# Designing a nanobody against an Mrr domain protein

The target was a restriction endonuclease type IV Mrr domain-containing protein, possibly just one domain of it.

Target sequence: MNRSLPESQEHQDLVSMMVRHFEKEGYTAINADIPGMTKPAIIYGTNRNHVPDLTAMKSSTFIILEAETSDTILDDHTTSQWSLFADAARKAGGEFHVVVPKGSRSVAEQRAANLGISIDTIWTPK

Starting nanobody, numbered sequentially along the chain: QVQLVESGGGLVQVGGSLRLSCVVSGSVSRLFMIGWYRQAPGKRREMVADIYGNGSTDYAGSVKGRFTISRDNAKKTSYLQMNNVKPEDTGVYYCRLLFFREYWGQGTQVTVSS

A model of the two together, with the target as the first chain:
Amino acid sequence: MNRSLPESQEHQDLVSMMVRHFEKEGYTAINADIPGMTKPAIIYGTNRNHVPDLTAMKSSTFIILEAETSDTILDDHTTSQWSLFADAARKAGGEFHVVVPKGSRSVAEQRAANLGISIDTIWTPK
Amino acid sequence: QVQLVESGGGLVQVGGSLRLSCVVSGSVSRLFMIGWYRQAPGKRREMVADIYGNGSTDYAGSVKGRFTISRDNAKKTSYLQMNNVKPEDTGVYYCRLLFFREYWGQGTQVTVSS
């Protein structure tokens, strides 16, 4: 699925949920692509550039977070984003996180393992 | 508040060399990603080189082998060594810092003359 189209309501809900969670848990400098917030800065790659769904600071640690719906976890676009963000986070001394719907944790874990990508935290709704 | 000041731009002959500097001032504890981007007349701004917190680097294909990015963490400074410059290297060079948000310098002009 090509993610160049407007993001789904489910995707926006996941991002909004993580904003609220990060605020509650004391994360700072939270940027997110939702109404009323500052968009995260673009991350440049050698092939493709991507804008994260959410960035934040936990203490002195930079967090790059991507939201995926159950139908996008296996897309080639998602592979490109996760590869770029995980690599950038690792090189910058930060962390790469993913949020997925309830029931999709194992699919996300398997996808990361198949791609050789390190995800520091996978979040799901309760 | 965070400020980025570029210096070292100017006129350089084809095949010559130039060294750009970017000094970061303000409340910045780490340089997560710092790099150089350029904009030629009538073109979009493009990545030239980035250097990351762990010291690894990325280069645009058009400058690989000719340009070298480096940094000095103690001085909060990034350098771009430009060797064997070509006319297509002409443009305004911007320093970009990513530290919880992105910051840009005001730019320094590089003009490559034949």

All structures and binding effects described here were computed, and none was measured.

## The contacts at target F62 and K91

The first variant combined L98→Y and R101→K in the nanobody's CDR3. L98 had rested against target F62, on a strand, while R101 only grazed target N31. The pair was predicted to impair binding, so the starting design remained the running best. Y98 kept the F62 contact, reached target A41 and I43, and hydrogen-bonded to the A41 backbone, while K101 stayed at the margin. These added contacts did not explain the setback, and either substitution could have caused it.

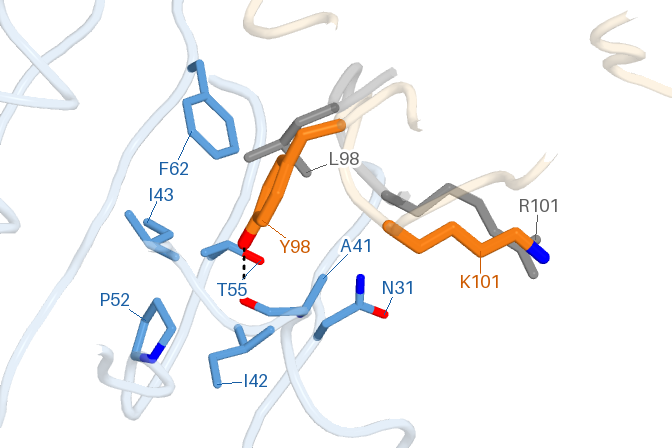
L98→Y and R101→K near target N31, A41, I43 and F62, with old side chains in gray, new ones in orange and target residues in blue. Dashes in these pictures mark polar contacts in a single prediction; only those that persist from model to model count as bonds in the text.

Next came D58→Y in CDR2 with L98→F. D58 had lain against target T46 and formed a salt bridge with target K91, while L98 met target F62. This combination was predicted to be severely damaging. The model could not place the nanobody reliably, leaving no new contacts to read. Losing the salt bridge could have been costly, as could fitting a rigid ring where leucine had been.

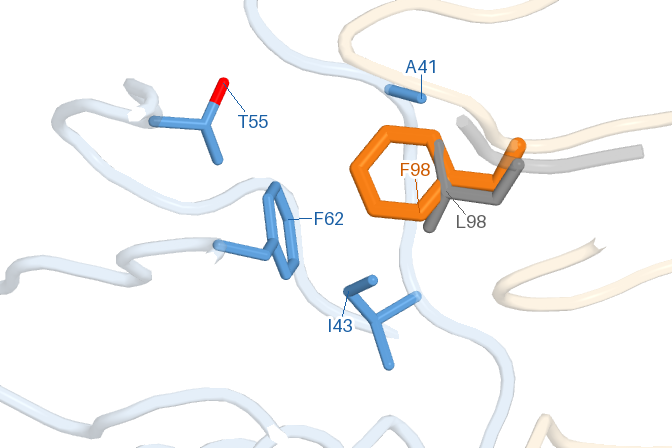
L98→F beside target A41, I43, T55 and F62.

G53→L gave a side chain to a CDR2 position that had made a backbone-to-backbone hydrogen bond with target K91. It was predicted to improve binding and became the running best. L53 gave up that bond but settled against target A92, on the same helix. Nearby, the nanobody's Y52 gained target A88 and its S56 gained K91, though R30 lost a hydrogen bond to A92. Covering more of the helix probably outweighed the lost bonds.

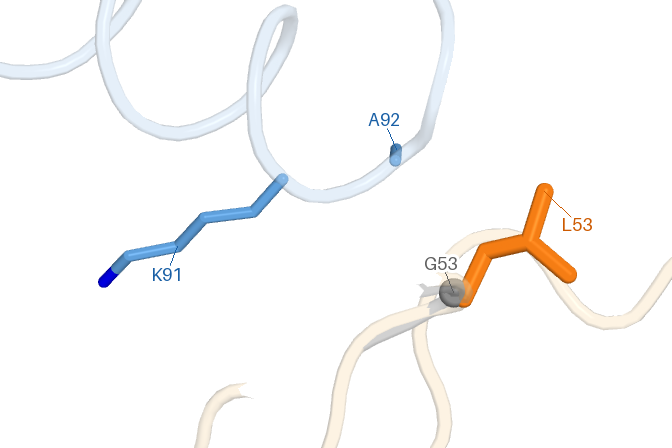
G53→L next to target K91 and A92.

With L53 in place, D58→N changed the aspartate that touched target T46, paired with target K91 and sat near the like charge of target D87. By the model, this variant was far less likely to bind. N58 only brushed K91 and no longer lay against T46. Asparagine is nearly the same size as aspartate but neutral, which suggested that attraction to K91 mattered more than any repulsion from D87.

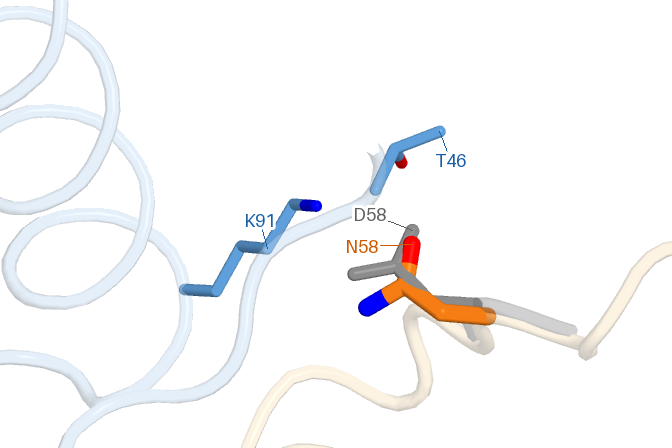
D58→N with target T46 and K91.

L98→H changed only the CDR3 leucine that leaned on target F62. The substitution was predicted to destabilize the complex greatly, and no dependable binding arrangement emerged. Histidine's polar ring may have been a poor partner for this hydrophobic patch. Tyrosine and phenylalanine had also appeared in poorer variants, albeit with other substitutions, so leucine's nonpolar, nonaromatic shape seemed the best match among those tried.

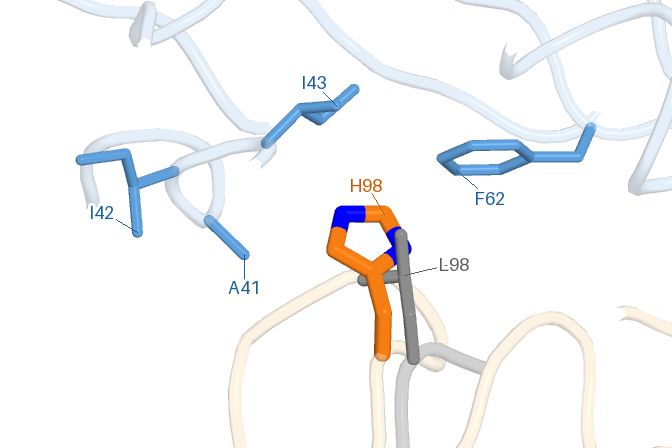
L98→H among target A41, I42, I43 and F62.

## Along the target's loops

E102→H replaced a CDR3 glutamate that lay against A41, in a target loop. The model predicted it to be highly damaging and found no convincing way to dock the nanobody. A simple contact with alanine did not account for such a large effect. Glutamate's reach or charge may have helped to hold CDR3 in position.

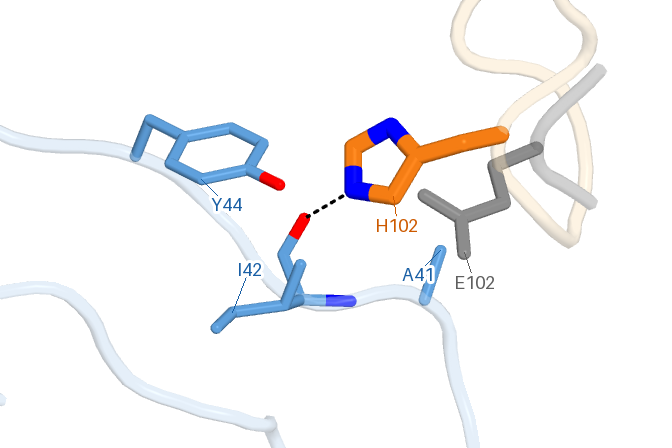
E102→H near target A41, I42 and Y44.

At the end of CDR2, Y59→L replaced a tyrosine that just skimmed target T46. This was predicted to be tolerated, with essentially no change, and the running best kept its tyrosine. L59 skimmed T46 in the same way, so the aromatic ring probably contributed little to the interface.

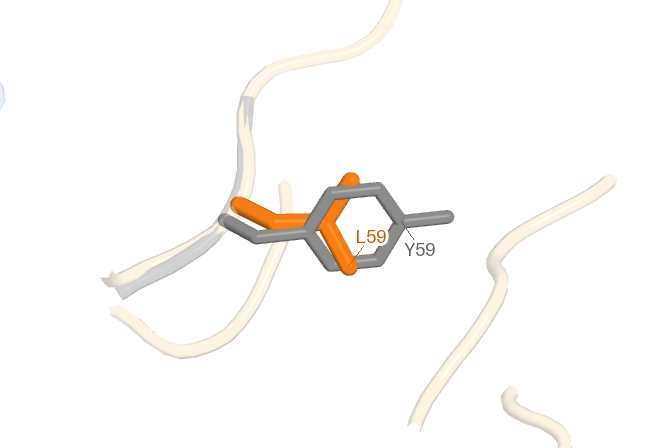
Y59→L, with no target residue close enough to be drawn.

The next variant paired R30→P in CDR1 with E102→D in CDR3. R30 had hydrogen-bonded to the backbone of target S60, and E102 had touched target A41. Together they were predicted to impair binding severely. P30 made no lasting contact, while D102 kept A41 and added a hydrogen bond to the backbone of target I42.

The nanobody also shifted. Its F99 moved onto target I43 and F62, but F32 left target M57 and F62, and Y52 left target A88. Proline may have distorted CDR1, or the shorter aspartate may have pulled CDR3 out of place.

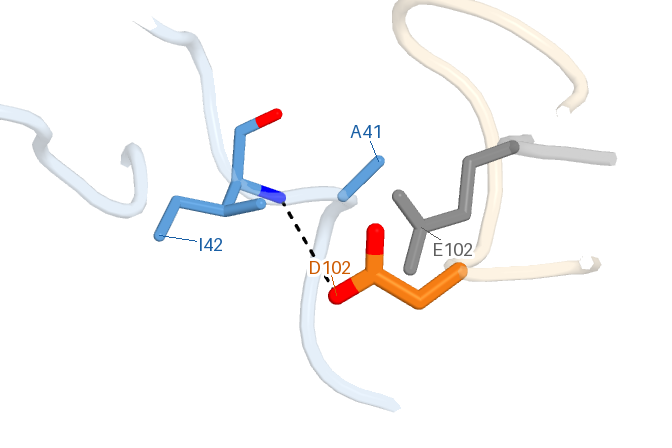
E102→D beside target A41 and I42.

## Around the target helix

S56→K altered a small CDR2 residue that sat against target K91. The complex was predicted to be much less stable. K56 still touched K91, but the nanobody's D58 lost its contact with target T46. A positive charge beside the target's lysine was probably unfavorable, and the longer side chain may also have disturbed D58.

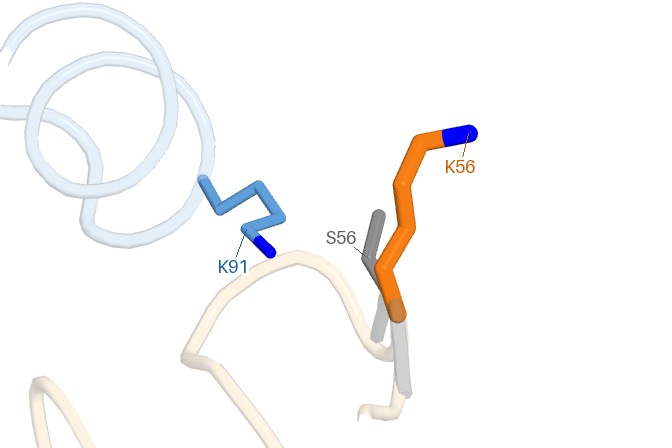
S56→K next to target K91.

L53→E put an acid in place of the CDR2 leucine resting on target A92. Predicted binding was about the same, and leucine stayed in the running best. E53 also rested on A92, and the nanobody's R30 regained its hydrogen bond to that residue's backbone. Since leucine and glutamate performed alike and leucine had beaten glycine, the position seemed to need a side chain that reached A92, without much preference for its charge.

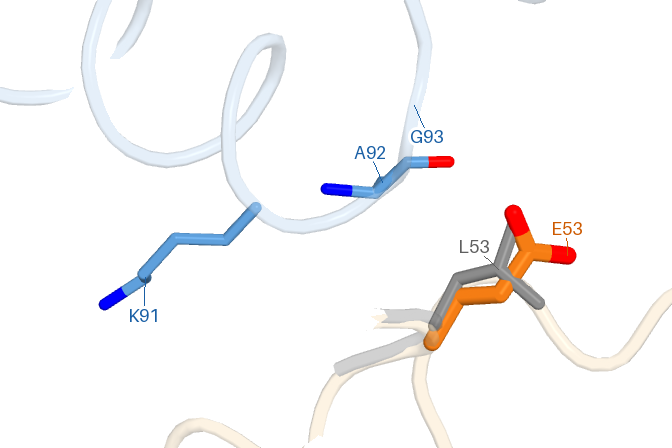
L53→E with target K91, A92 and G93.

R30→V in CDR1 was then combined with N54→Q in CDR2. R30 had bonded to the backbone of target S60, while N54 lay against target K91 and shared a backbone-to-backbone hydrogen bond with it. The model made this variant much less likely to bind and gave no trustworthy arrangement for the complex. Valine could not have made arginine's side-chain bond, but the effects of the two substitutions could not be separated.

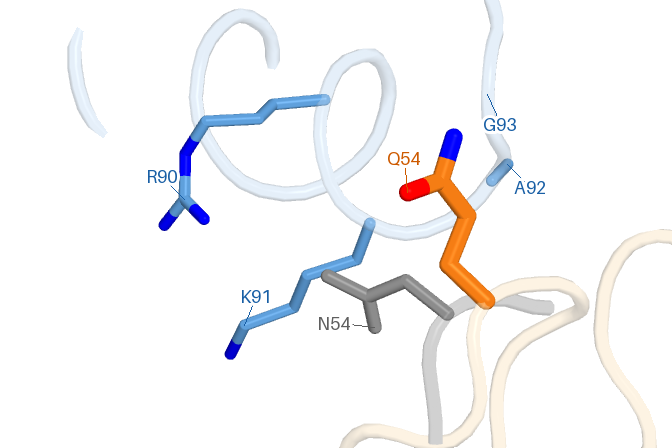
N54→Q near target R90, K91, A92 and G93.

## Arginines facing the target backbone

R30→I tested the CDR1 arginine alone, again changing the residue bonded to the backbone of target S60. It was predicted to be very damaging. I30 found no steady partner on the target. Proline, valine and isoleucine had now all featured in much poorer variants, which suggested that the position suited a long, polar side chain. Whether the S60 bond itself was the reason remained uncertain.

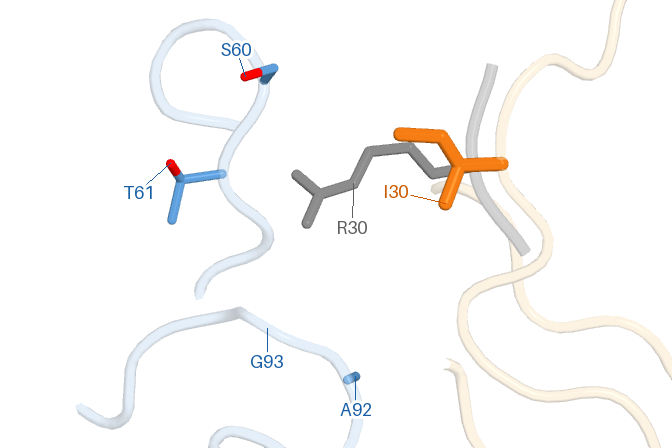
R30→I near target S60, T61, A92 and G93.

In CDR3, R96→Q replaced an arginine that hydrogen-bonded to the backbone of target I42 and lay against target Y44. A large destabilization of the complex was predicted, and the nanobody's placement became unreliable. Glutamine can donate hydrogen bonds, but it is shorter and uncharged. It probably could not both reach the loop backbone and cover the tyrosine ring as arginine had.

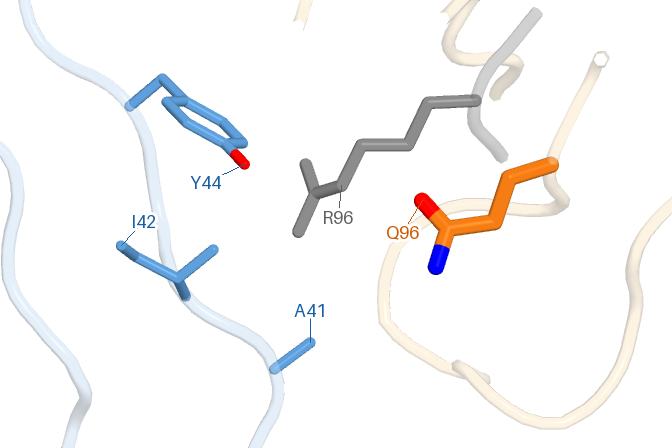
R96→Q with target A41, I42 and Y44.

## The CDRs at the helix and the N31 loop

M33→I in CDR1 arrived together with N54→D in CDR2. M33 had no consistent target contact, while N54 touched target K91 and bonded to it through the backbone. The pair was predicted to be highly advantageous and became the running best, carrying L53 forward with it.

The contacts changed too little to explain the gain. I33 lightly touched target A92, D54 kept asparagine's interactions, and the nanobody's R30 even lost its bond to target S60. Isoleucine might have steadied the binding loops, or aspartate might have suited the positive charge of K91, but neither substitution was tested alone.

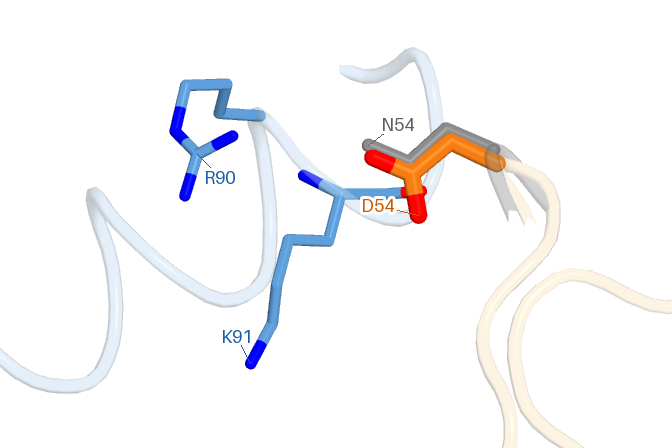
N54→D beside target R90 and K91.

D54→I then changed the new aspartate, which lay against target K91 and shared its backbone hydrogen bond. The substitution was predicted to be tolerated, with no real gain or loss, so D54 stayed. I54 preserved both interactions, and the nanobody's R30 recovered its bond to target S60. A negative charge at position 54 therefore seemed dispensable, as would fit a bond made through the backbone.

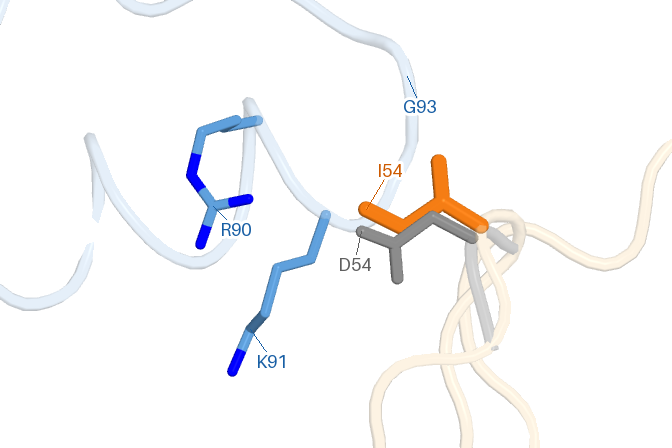
D54→I near target R90, K91 and G93.

F100→G and R101→D changed adjacent CDR3 residues. F100 had covered target A29 and M57, whereas R101 had no lasting contact. By the model, the variant was about as likely to bind as the running best, and it was not carried forward.

G100 made only glancing contacts, but D101 settled on target A29 and hydrogen-bonded to target N31. Elsewhere, the nanobody's L98 traded target F62 for A41, its framework residue M47 gained target Y44, and its D58 lost target T46. The new interactions may have offset the missing phenylalanine ring.

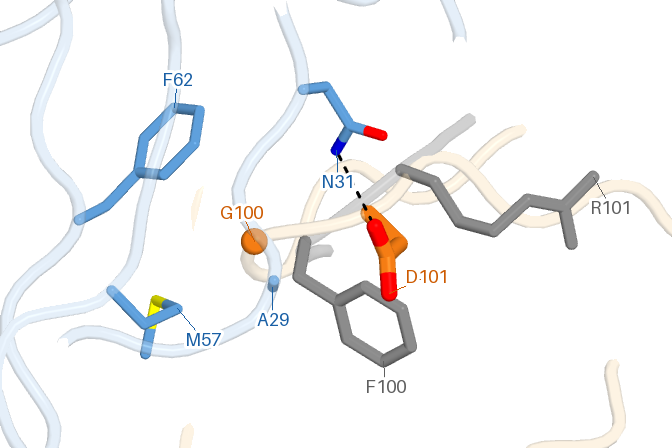
F100→G and R101→D with target A29, N31, M57 and F62.

D54→Q returned to the CDR2 aspartate that touched target K91 and bonded to its backbone. This substitution was predicted to leave binding essentially unchanged, and the running best again kept D54. Q54 retained both interactions and reached target G93, while the nanobody's R30 bonded to target S60 once more. With I33 present, acidic, nonpolar and neutral polar side chains had all fared alike here, probably because each preserved the backbone bond.

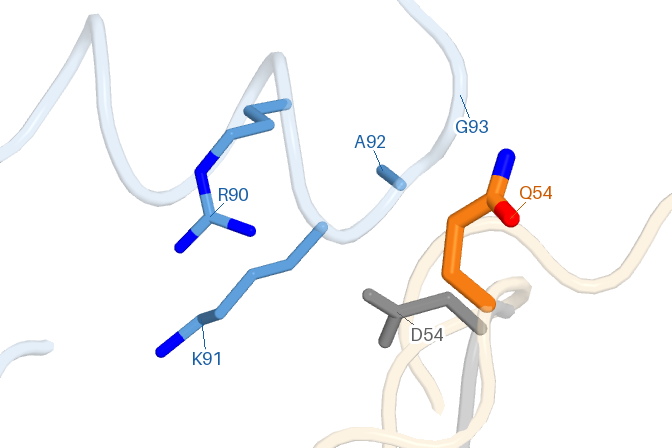
D54→Q among target R90, K91, A92 and G93.

## What this target wants from a binder

The best design overall carried M33→I, G53→L and N54→D. It was predicted to bind far better than the starting nanobody, and its interface was modelled with confidence.

Final sequence: QVQLVESGGGLVQVGGSLRLSCVVSGSVSRLFIIGWYRQAPGKRREMVADIYLDGSTDYAGSVKGRFTISRDNAKKTSYLQMNNVKPEDTGVYYCRLLFFREYWGQGTQVTVSS

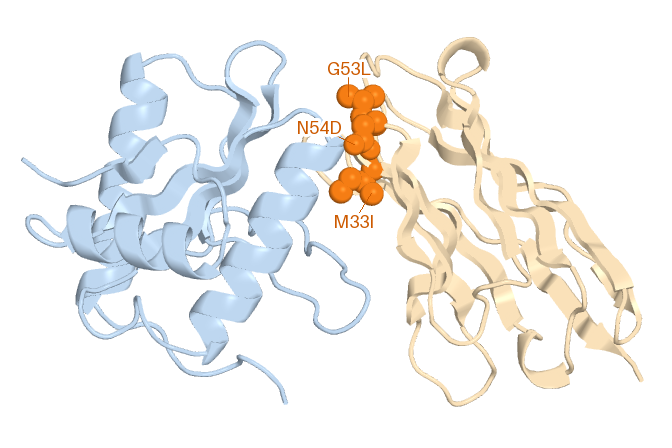
The whole final complex, with the target in pale blue, the nanobody in pale orange and the side chains that differ from the start as orange spheres.

At the target helix, the predictions favored a CDR2 built around target K91. That meant an acidic D58 for the salt bridge, a small uncharged S56, and Y52 lying across target A88 and K91. Nanobody position 53 did best with a side chain reaching target A92, whether leucine or glutamate. Position 54 supplied a backbone bond and accepted varied side chains alongside I33, a residue that belonged to the most favorable pair of substitutions.

On the target's strands, the favored design placed the nanobody's F32, L98 and F100 over the hydrophobic surface of target M57 and F62. F100 could give way to glycine when D101 came with it. Along the target loop from A41 to T46, the predictions favored the long, charged side chains of R96 and E102, with framework residues Y37 and M47 meeting target Y44 and T46. They also favored keeping R30 in CDR1, although its contacts came and went.

The substitutions to avoid, by the model, were those that neutralized the nanobody's D58, put lysine at 56, shortened R96 to glutamine, placed histidine at 98 or 102, or put a hydrophobic residue such as isoleucine at 30. Aromatic replacements for L98 were also suspect, though tyrosine and phenylalanine were tried only in combination.